# Side-chain requirements of a minibinder against RimP

The surface covered by the binder on ribosome maturation factor RimP, from Cytophagales, comprised an exposed β-strand edge, a neighbouring helix and the loops beyond them. The 80-residue minibinder paired its first strand with that edge and laid its third helix across the adjoining strands and loops.

Target sequence: MSNLPDVGQEGHRNEQMNLKAKIAELATALLPDESFFLVHVDVSASRIKSKVTVLIDSDAGVKIDECAELSRKLGNQIEELNLIEAAYTLEVSSPGVDYPLTEARQFAKNKSRKLRVQLLDGGERVGVLEEVTEGGITVLVDGKKKEPPVQEVIPYTAIRKAQVLISFKE

Starting binder sequence: SKRTIIIIPFPEDFRVLEKLYFKMERMRKEKGRPLTLKEVKELFKKYGIGLIVEGDDPEELAEDVYEMVKERYERYLANR

Modelled complex:
Amino acid sequence: MSNLPDVGQEGHRNEQMNLKAKIAELATALLPDESFFLVHVDVSASRIKSKVTVLIDSDAGVKIDECAELSRKLGNQIEELNLIEAAYTLEVSSPGVDYPLTEARQFAKNKSRKLRVQLLDGGERVGVLEEVTEGGITVLVDGKKKEPPVQEVIPYTAIRKAQVLISFKE
Amino acid sequence: SKRTIIIIPFPEDFRVLEKLYFKMERMRKEKGRPLTLKEVKELFKKYGIGLIVEGDDPEELAEDVYEMVKERYERYLANR
């Protein structure tokens, strides 16, 4: 893999990026079926312990048994291929509501949820997610006092950041 | 084995995560020590949050789980 034992900081970053890409490749191959998708892989290394984080999701949501099965298979591959020399923690889980929505599949899971959508032009929209298409979303934005809600179509290309807003009971 | 596996299907309801985190913090302060793995597992069960851990050092596992809960809580606050 590396031909230069003394590669400094730049070599270290390239090794983390290569490892991250390899883990993503393995995790993707180990997904149970087409309804599952990889959301994120992160590799954080130290001289004492590395941390590998893999976030997966599915159209119907992810259960702990599915995370556990993927974790065992991925862990076995990491060990078999000797990808990580130091001790490491492997975290496999689903994204929480705090994880930004970026892809149509993530938005689709959250239909009927209230979103905060920050736009590239600096504007912001708050409303209920009604529709999701390959090109964008439709949000039912609450109107001003006594005005009805207004539907607004927002293309993905106009979105800087989108988040689910959780309403707490009073 | 040199690996630790930690699996937490984090709750959708932030209030559940918040209660777990603050309970962990209160217990650590009251006891004057990190929580044991048994204490961590009991808390996760109490709050209905799934937890699977595999590893050969219970103290390290317990601290890794605590740090994961803390990181998720802090990320949520940063995104508010």
């Amino acid at each position: 893999m590396s031909n230069l034992p003394d590669v400094g900081q730049e070599g270290h970053r390239n090794e983390q990026m290569n490892l991250k890409a390899k883990i993503a490749e393995l995790a993707t191959a180990l997904l149970p079926d087409e309804s599952f998708f990889l959301v994120h892989v992160d590799v954080s290394a130290s001289r004492i312990k590395s941390k590998v984080t893999v976030l997966i999701d599915s159209d119907a949501g992810v259960k702990i048994d599915e995370c556990a099965e993927l974790s065992r298979k991925l862990g076995n591959q990491i060990e078999e291929l000797n990808l990580i020399e130091a001790a490491y923690t492997l975290e496999v889980s689903s994204p929480g509501v705090d994880y930004p929505l970026t892809e149509a599949r993530q938005f689709a899971k959250n239909k009927s949820r209230k979103l905060r959508v920050q736009l590239l032009d600096g504007g912001e929209r708050v409303g209920v997610l009604e529709e999701v298409t390959e090109g964008g979303i439709t949000v039912l934005v609450d109107g001003k006092k006594k005005e009805p809600p207004v539907q607004e179509v927002i293309p993905y290309t106009a979105i800087r950041k989108a988040q689910v807003l959780i309403s707490f009971k009073e | 084995s040199k690996r630790t596996i930690i699996i937490i299907p984090f709750p959708e309801d932030f209030r559940v995560l918040e209660k777990l985190y603050f309970k962990m913090e209160r217990m650590r302060k009251e006891k004057g020590r990190p929580l044991t793995l048994k204490e961590v597992k009991e808390l996760f069960k109490k709050y209905g949050i799934g937890l699977i851990v595999e590893g050969d050092d219970p103290e390290e596992l317990a601290e890794d789980v605590y740090e994961m809960v803390k990181e998720r809580y802090e990320r949520y606050l940063a995104n508010r």

All structures and binding effects described here were computed, and would require experiments to confirm them. At each step, a script made substitutions in the baseline, meaning the best design so far, and the variant was ranked against it.

## 1. Arg3 to Trp

Arg3, in the binder's first strand, was replaced by Trp. The arginine had rested against target Gly75, Glu79 and Tyr88 and hydrogen-bonded to Asn76 and the Gly75 backbone. The variant was predicted to bind worse and was set aside. Tryptophan covered the same residues and bonded to Glu79, but not to Gly75 or Asn76, suggesting that bulk could not replace arginine's array of hydrogen-bond donors.

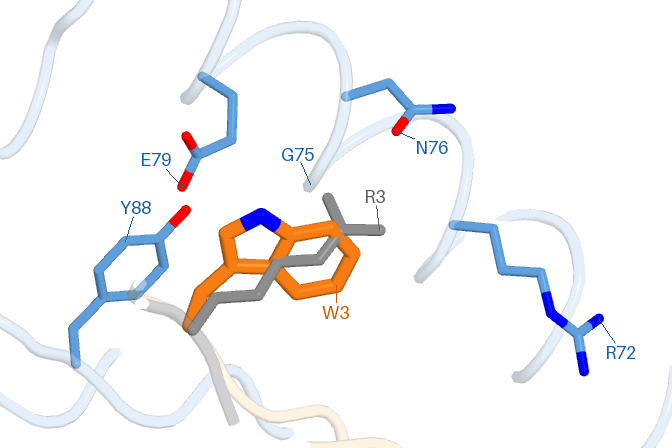
Arg3 to Trp beside target Arg72, Gly75, Asn76, Glu79 and Tyr88, with the old side chain gray, the new one orange and target residues blue. Throughout, dashed lines are the polar contacts of just the one model drawn; the text counts only contacts that most of the models share.

## 2. Arg15 to Lys and Arg80 to Gln

Binder Arg15, which grazed target Phe168 from the first helix, became Lys, and the terminal Arg80, which had no stable partner, became Gln. Predicted affinity was essentially unchanged, so the baseline stood. Lys15 lay against target Phe168 and Glu170, and the Gln80 backbone bonded to target Arg116, but these peripheral contacts apparently added little.

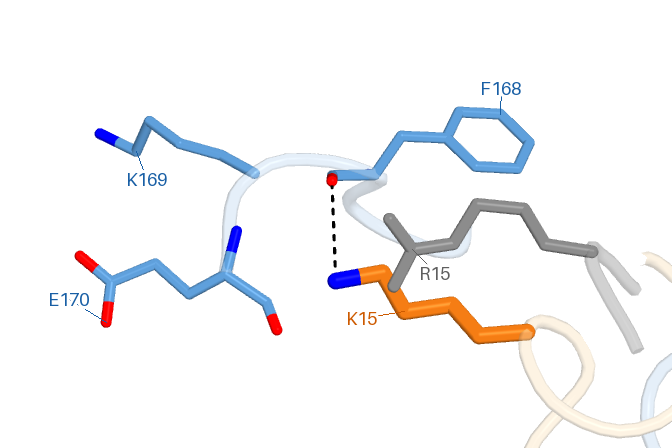
Arg15 to Lys near target Phe168, Lys169 and Glu170.

## 3. Ile6 to Glu

Glu replaced binder Ile6, which had touched target Thr89 and paired its backbone with Leu90. This substitution was expected to reduce affinity and was dropped. The pose shifted: Glu6 met Cys67, Ala68 and Ser71 on the target helix, and binder Lys2 lost its backbone bond to target Tyr88. A charge in mid-strand probably disfavoured the original pairing.

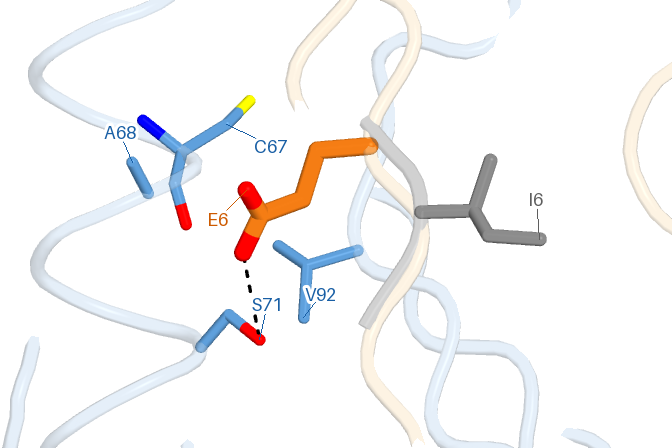
Ile6 to Glu, with the old binder laid onto the new pose, near target Cys67, Ala68, Ser71 and Val92.

## 4. Arg3 to Ser

Binder Arg3, which bridged the target helix and Tyr88, was shortened to Ser. Worse binding was predicted, and arginine stayed. Serine touched only target Tyr88, and binder Lys2 lost its backbone bond to that residue. The side chain was presumably too short to reach the helix.

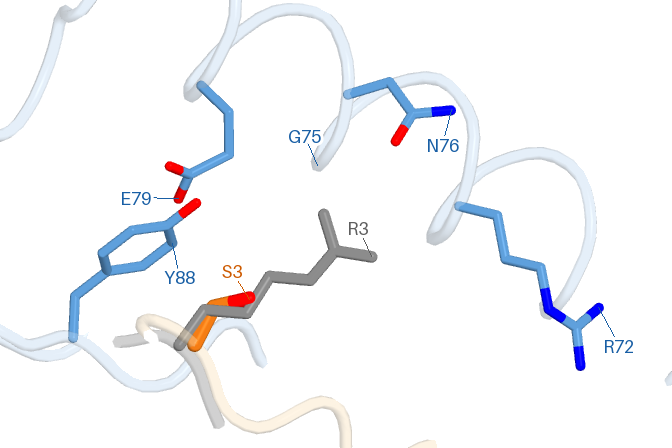
Arg3 to Ser with target Gly75, Asn76, Glu79 and Tyr88.

## 5. Glu12 to Phe

The binder's loop residue Glu12, in marginal contact with target Val97, Arg113 and Ile166, was changed to Phe. The variant was predicted to bind about as well as the baseline and was not adopted. The ring only brushed Val97 and seemed to find no pocket in which to bury itself.

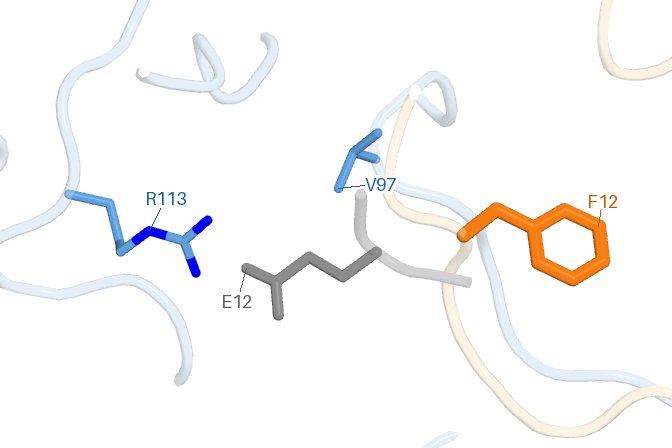
Glu12 to Phe near target Val97 and Arg113.

## 6. Met68 to Ile and Arg75 to Phe

In the binder's third helix, Met68, which lay against target Glu91, became Ile, and Arg75, salt-bridged to target Asp98, became Phe. Together they were expected to enhance affinity, and both entered the baseline. Ile68 kept the Glu91 contact, while Phe75 settled against target Tyr99 and Pro100. Aromatic rings sit well against tyrosine and proline, which may have outweighed the lost salt bridge, although neither substitution was tested alone.

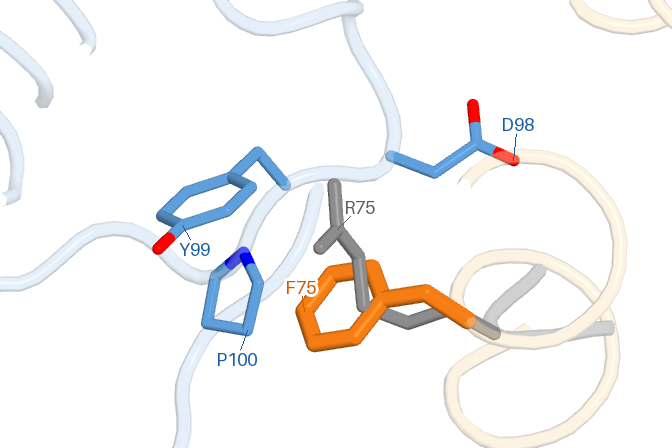
Arg75 to Phe beside target Asp98, Tyr99 and Pro100.

## 7. Arg3 to Ser and Phe75 to Val

Ser replaced binder Arg3, by now salt-bridged to target Glu79, and Val replaced binder Phe75, the partner of target Tyr99 and Pro100. The pair was predicted to bind worse and was discarded. Ser3 again reached only target Tyr88, and Val75 made no lasting contact. Because Ser3 had been unfavourable alone, valine's share of the loss remained uncertain.

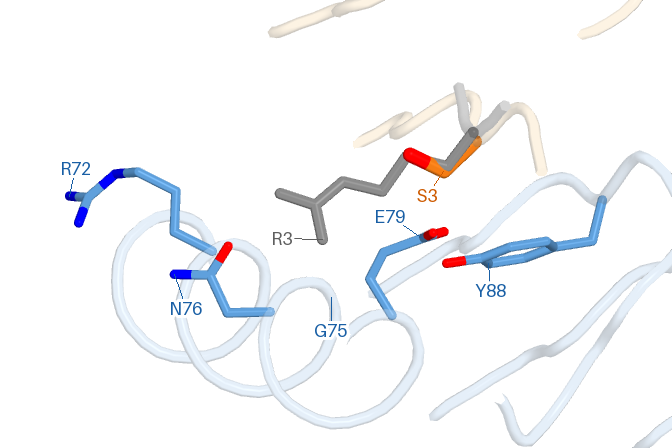
Arg3 to Ser among target Arg72, Gly75, Asn76, Glu79 and Tyr88.

## 8. Pro9 to Thr

Pro9, which ended the binder's first strand against target Ile64, was exchanged for Thr. Predicted binding improved, making this variant the baseline. Threonine preserved the Ile64 contact, and neighbouring binder Ile8 gained a backbone hydrogen bond to target Ser94. Removing proline's ring constraint probably allowed the strand pairing to extend.

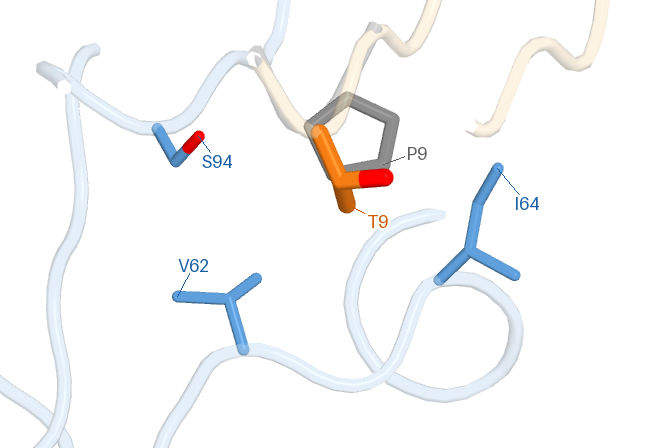
Pro9 to Thr near target Val62, Ile64 and Ser94.

## 9. Ile7 to Phe and Glu54 to Gln

Binder Ile7, seated against target Ile64, Cys67, Ala68 and Ser71, became Phe, while binder Glu54, salt-bridged to target Arg72 from the second strand, became Gln. The combination was expected to reduce affinity greatly and was rejected. Phe7 touched target Ile64, Cys67 and Val92, and Gln54 scarcely reached Arg72. Crowding by the ring, loss of the charge pair, or both could have been responsible.

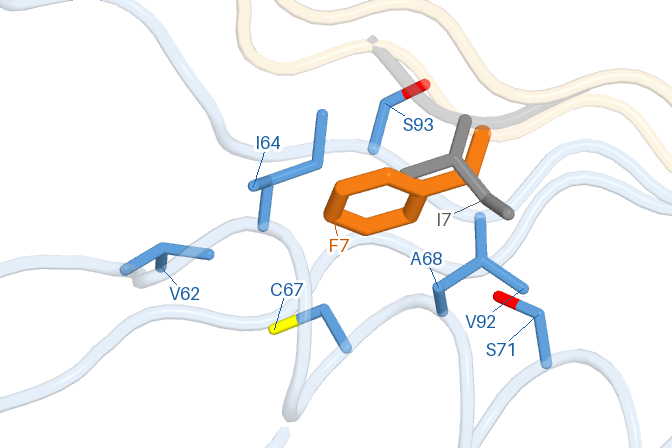
Ile7 to Phe with target Ile64, Cys67, Ala68, Ser71 and Val92.

## 10. Phe10 to Pro

Pro was substituted for binder Phe10, a loop residue that covered target Ser93 and bonded through its backbone to Ser94. The prediction was for worse binding, so Phe10 remained. Proline touched Ser94 without that bond, and binder Ile8 lost its pairing with target Val92 and Ser94. Proline's rigidity and missing amide hydrogen likely disrupted the end of the strand.

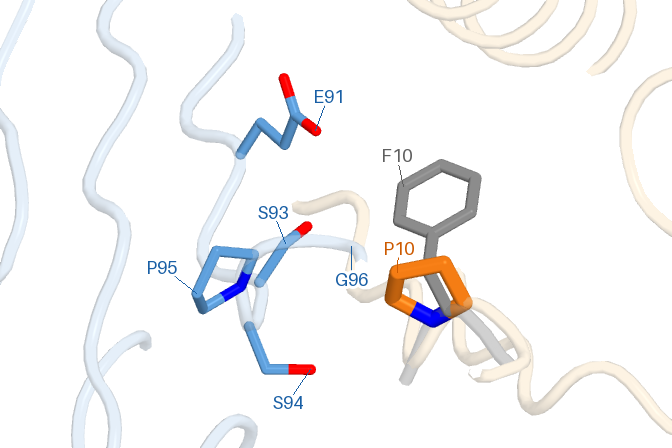
Phe10 to Pro beside target Glu91, Ser93, Ser94, Pro95 and Gly96.

## 11. Phe10 to Leu

Binder Phe10, with its ring over target Ser93, was next changed to Leu. This substitution was expected to reduce affinity and was not kept. Leucine retained the backbone bond to target Ser94 but contacted Gly96 instead of Ser93, which suggested that the flat ring mattered as well as the backbone.

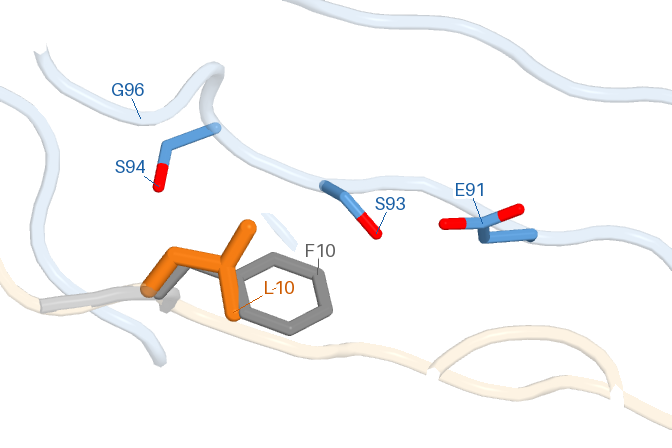
Phe10 to Leu near target Glu91, Ser93, Ser94 and Gly96.

## 12. Ile8 to Leu and Phe75 to Arg

Binder Ile8, paired with the backbone of target Val92 and Ser94, became Leu, and binder Phe75, resting on target Tyr99 and Pro100, reverted to Arg. The variant was predicted to bind worse, leaving the baseline intact. Leu8 touched target Ser93 but lost the Ser94 bond, and Arg75 lost Pro100. Leucine's weaker strand preference and removal of the ring were both plausible causes.

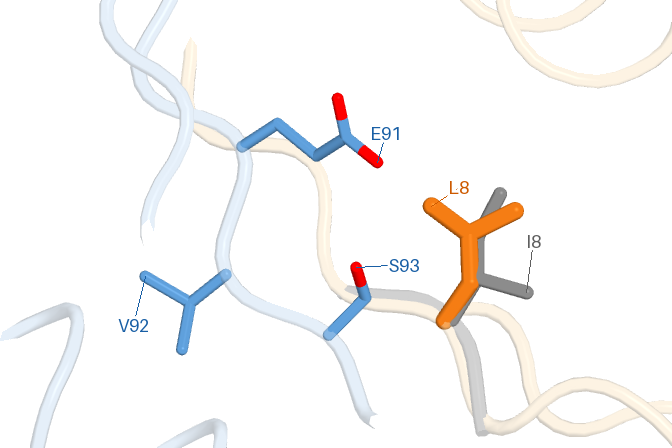
Ile8 to Leu alongside target Glu91, Val92 and Ser93.

## 13. Ile52 to Glu

Ile52, which met target Ile64 from the binder's second strand, was replaced by Glu. Little change in affinity was expected, and isoleucine was retained. Glu52 still touched Ile64 but sat near the like-charged target Asp65, and binder Glu54 lost its salt bridge to target Arg72. The contacts did not explain why this was tolerated.

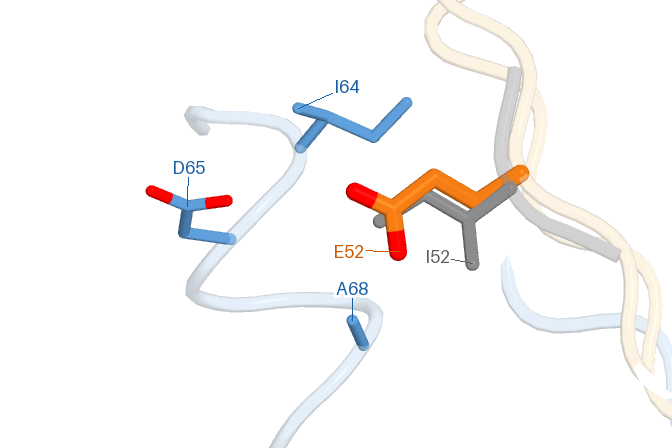
Ile52 to Glu near target Ile64, Asp65 and Ala68.

## 14. Ile6 to His and Glu12 to Trp

His replaced binder Ile6, which touched target Thr89 and paired with Leu90 and Val92, while Trp replaced binder Glu12, at the fringe of target Val97. Together they were expected to reduce affinity, and neither was kept. His6 lost the Val92 bond, although Trp12 gained a backbone bond to Val97. Given the earlier single substitutions at these sites, the more polar residue at position 6 was the likelier cause.

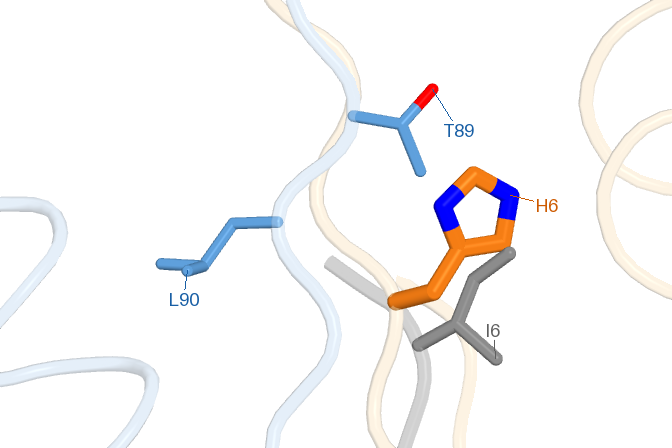
Ile6 to His beside target Thr89 and Leu90.

## 15. Asn79 to Leu

Asn79, at the end of the binder's third helix, became Leu, having contacted target Pro100 and bonded through its backbone to Gln163. Predicted binding worsened, and asparagine stayed. Leucine kept Pro100 but lost the Gln163 bond, perhaps because it altered how the helix terminated.

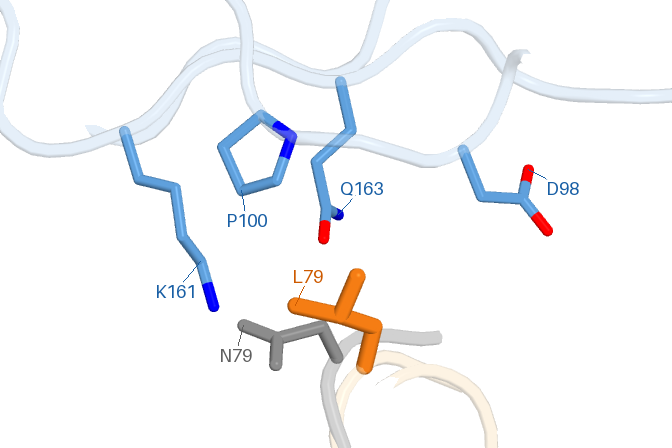
Asn79 to Leu with target Asp98, Pro100, Lys161 and Gln163.

## 16. Thr4 to Gln

Binder Thr4, which touched target Thr89 and paired with Tyr88 and Leu90, was changed to Gln. The substitution was predicted to be roughly neutral and was not carried forward. The Thr89 contact disappeared while the pairing survived, implying that this position contributed mainly through its backbone.

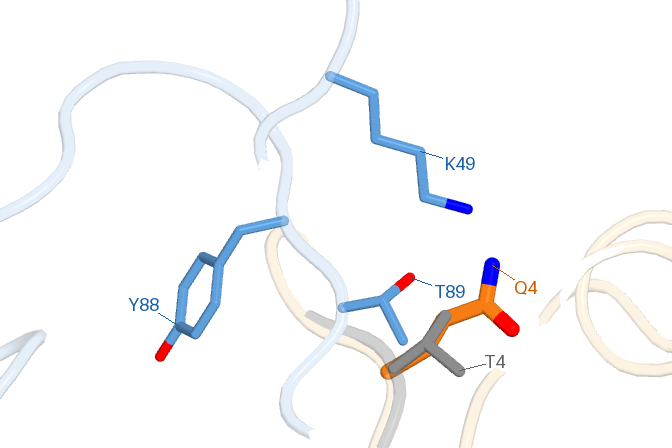
Thr4 to Gln near target Lys49, Tyr88 and Thr89.

## 17. Ile7 to Ala

Binder Ile7, facing target Ile64, Cys67, Ala68 and Ser71, was shortened to Ala. The variant was predicted to bind better and became the baseline. Alanine touched only Cys67 and Ala68, and binder Ile8 lost its bond to target Val92, but binder Thr9 and Ile52 gained contacts with target Lys63 and Ala68, respectively. A smaller side chain may have let the binder sit closer to the helix, consistent with the outcome for the Phe7 variant.

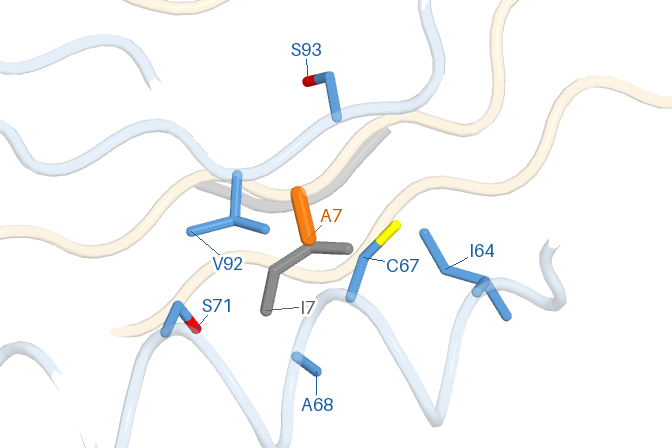
Ile7 to Ala with target Ile64, Cys67, Ala68, Ser71 and Val92.

## 18. Phe10 to Tyr and Glu71 to Lys

Binder Phe10, over target Ser93, became Tyr, and binder Glu71, salt-bridged to target Lys51, became Lys. The pair was expected to enhance affinity, and both were kept. Tyr10 preserved the contacts with target Ser93 and Ser94 and added a hydrogen bond to Glu91, whereas Lys71 had no stable partner. The new hydroxyl offered the simpler explanation, but its effect was not isolated.

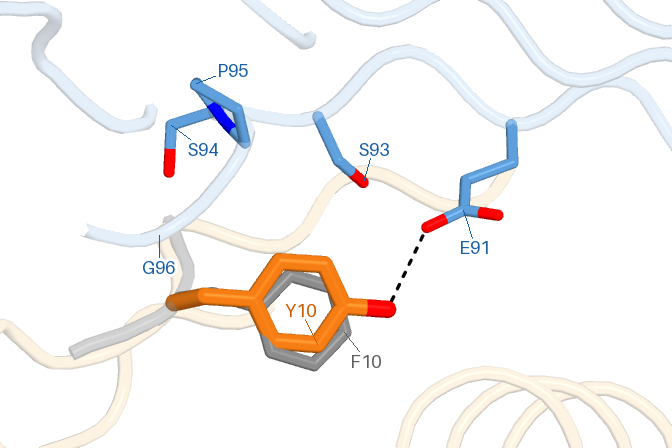
Phe10 to Tyr beside target Glu91, Ser93, Ser94, Pro95 and Gly96.

## The final design and the preferences of RimP

The best design came from step 18 and carried Ile7 to Ala, Pro9 to Thr, Phe10 to Tyr, Met68 to Ile, Glu71 to Lys and Arg75 to Phe. It was predicted to bind far better than the starting design, with a confidently modelled interface.

Final binder sequence: SKRTIIAITYPEDFRVLEKLYFKMERMRKEKGRPLTLKEVKELFKKYGIGLIVEGDDPEELAEDVYEIVKKRYEFYLANR

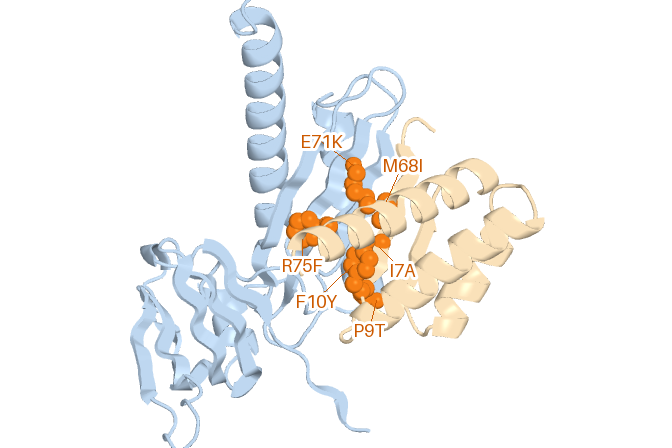
The final complex, with the target pale blue, the binder pale orange and side chains that differ from the start as orange spheres.

The predictions favoured a binder strand paired along the target edge from Tyr88 to Ser94. On the binder, they preferred a long hydrogen-bond donor, Arg, at position 3, β-branched Ile at 6 and probably 8, a small residue at 7, Thr over Pro at 9, and an aromatic ring at 10. In the third helix, they favoured Asn79 and, on evidence from paired substitutions only, Phe75 against target Tyr99 and Pro100.

Binder positions 4, 12, 15, 52 and 80 each tolerated a substitution without predicted benefit. The choices to avoid, according to the predictions, were Trp or Ser at 3, charge or polarity at 6, proline at 9 or 10, leucine at 10 or 79, and probably bulk at 7.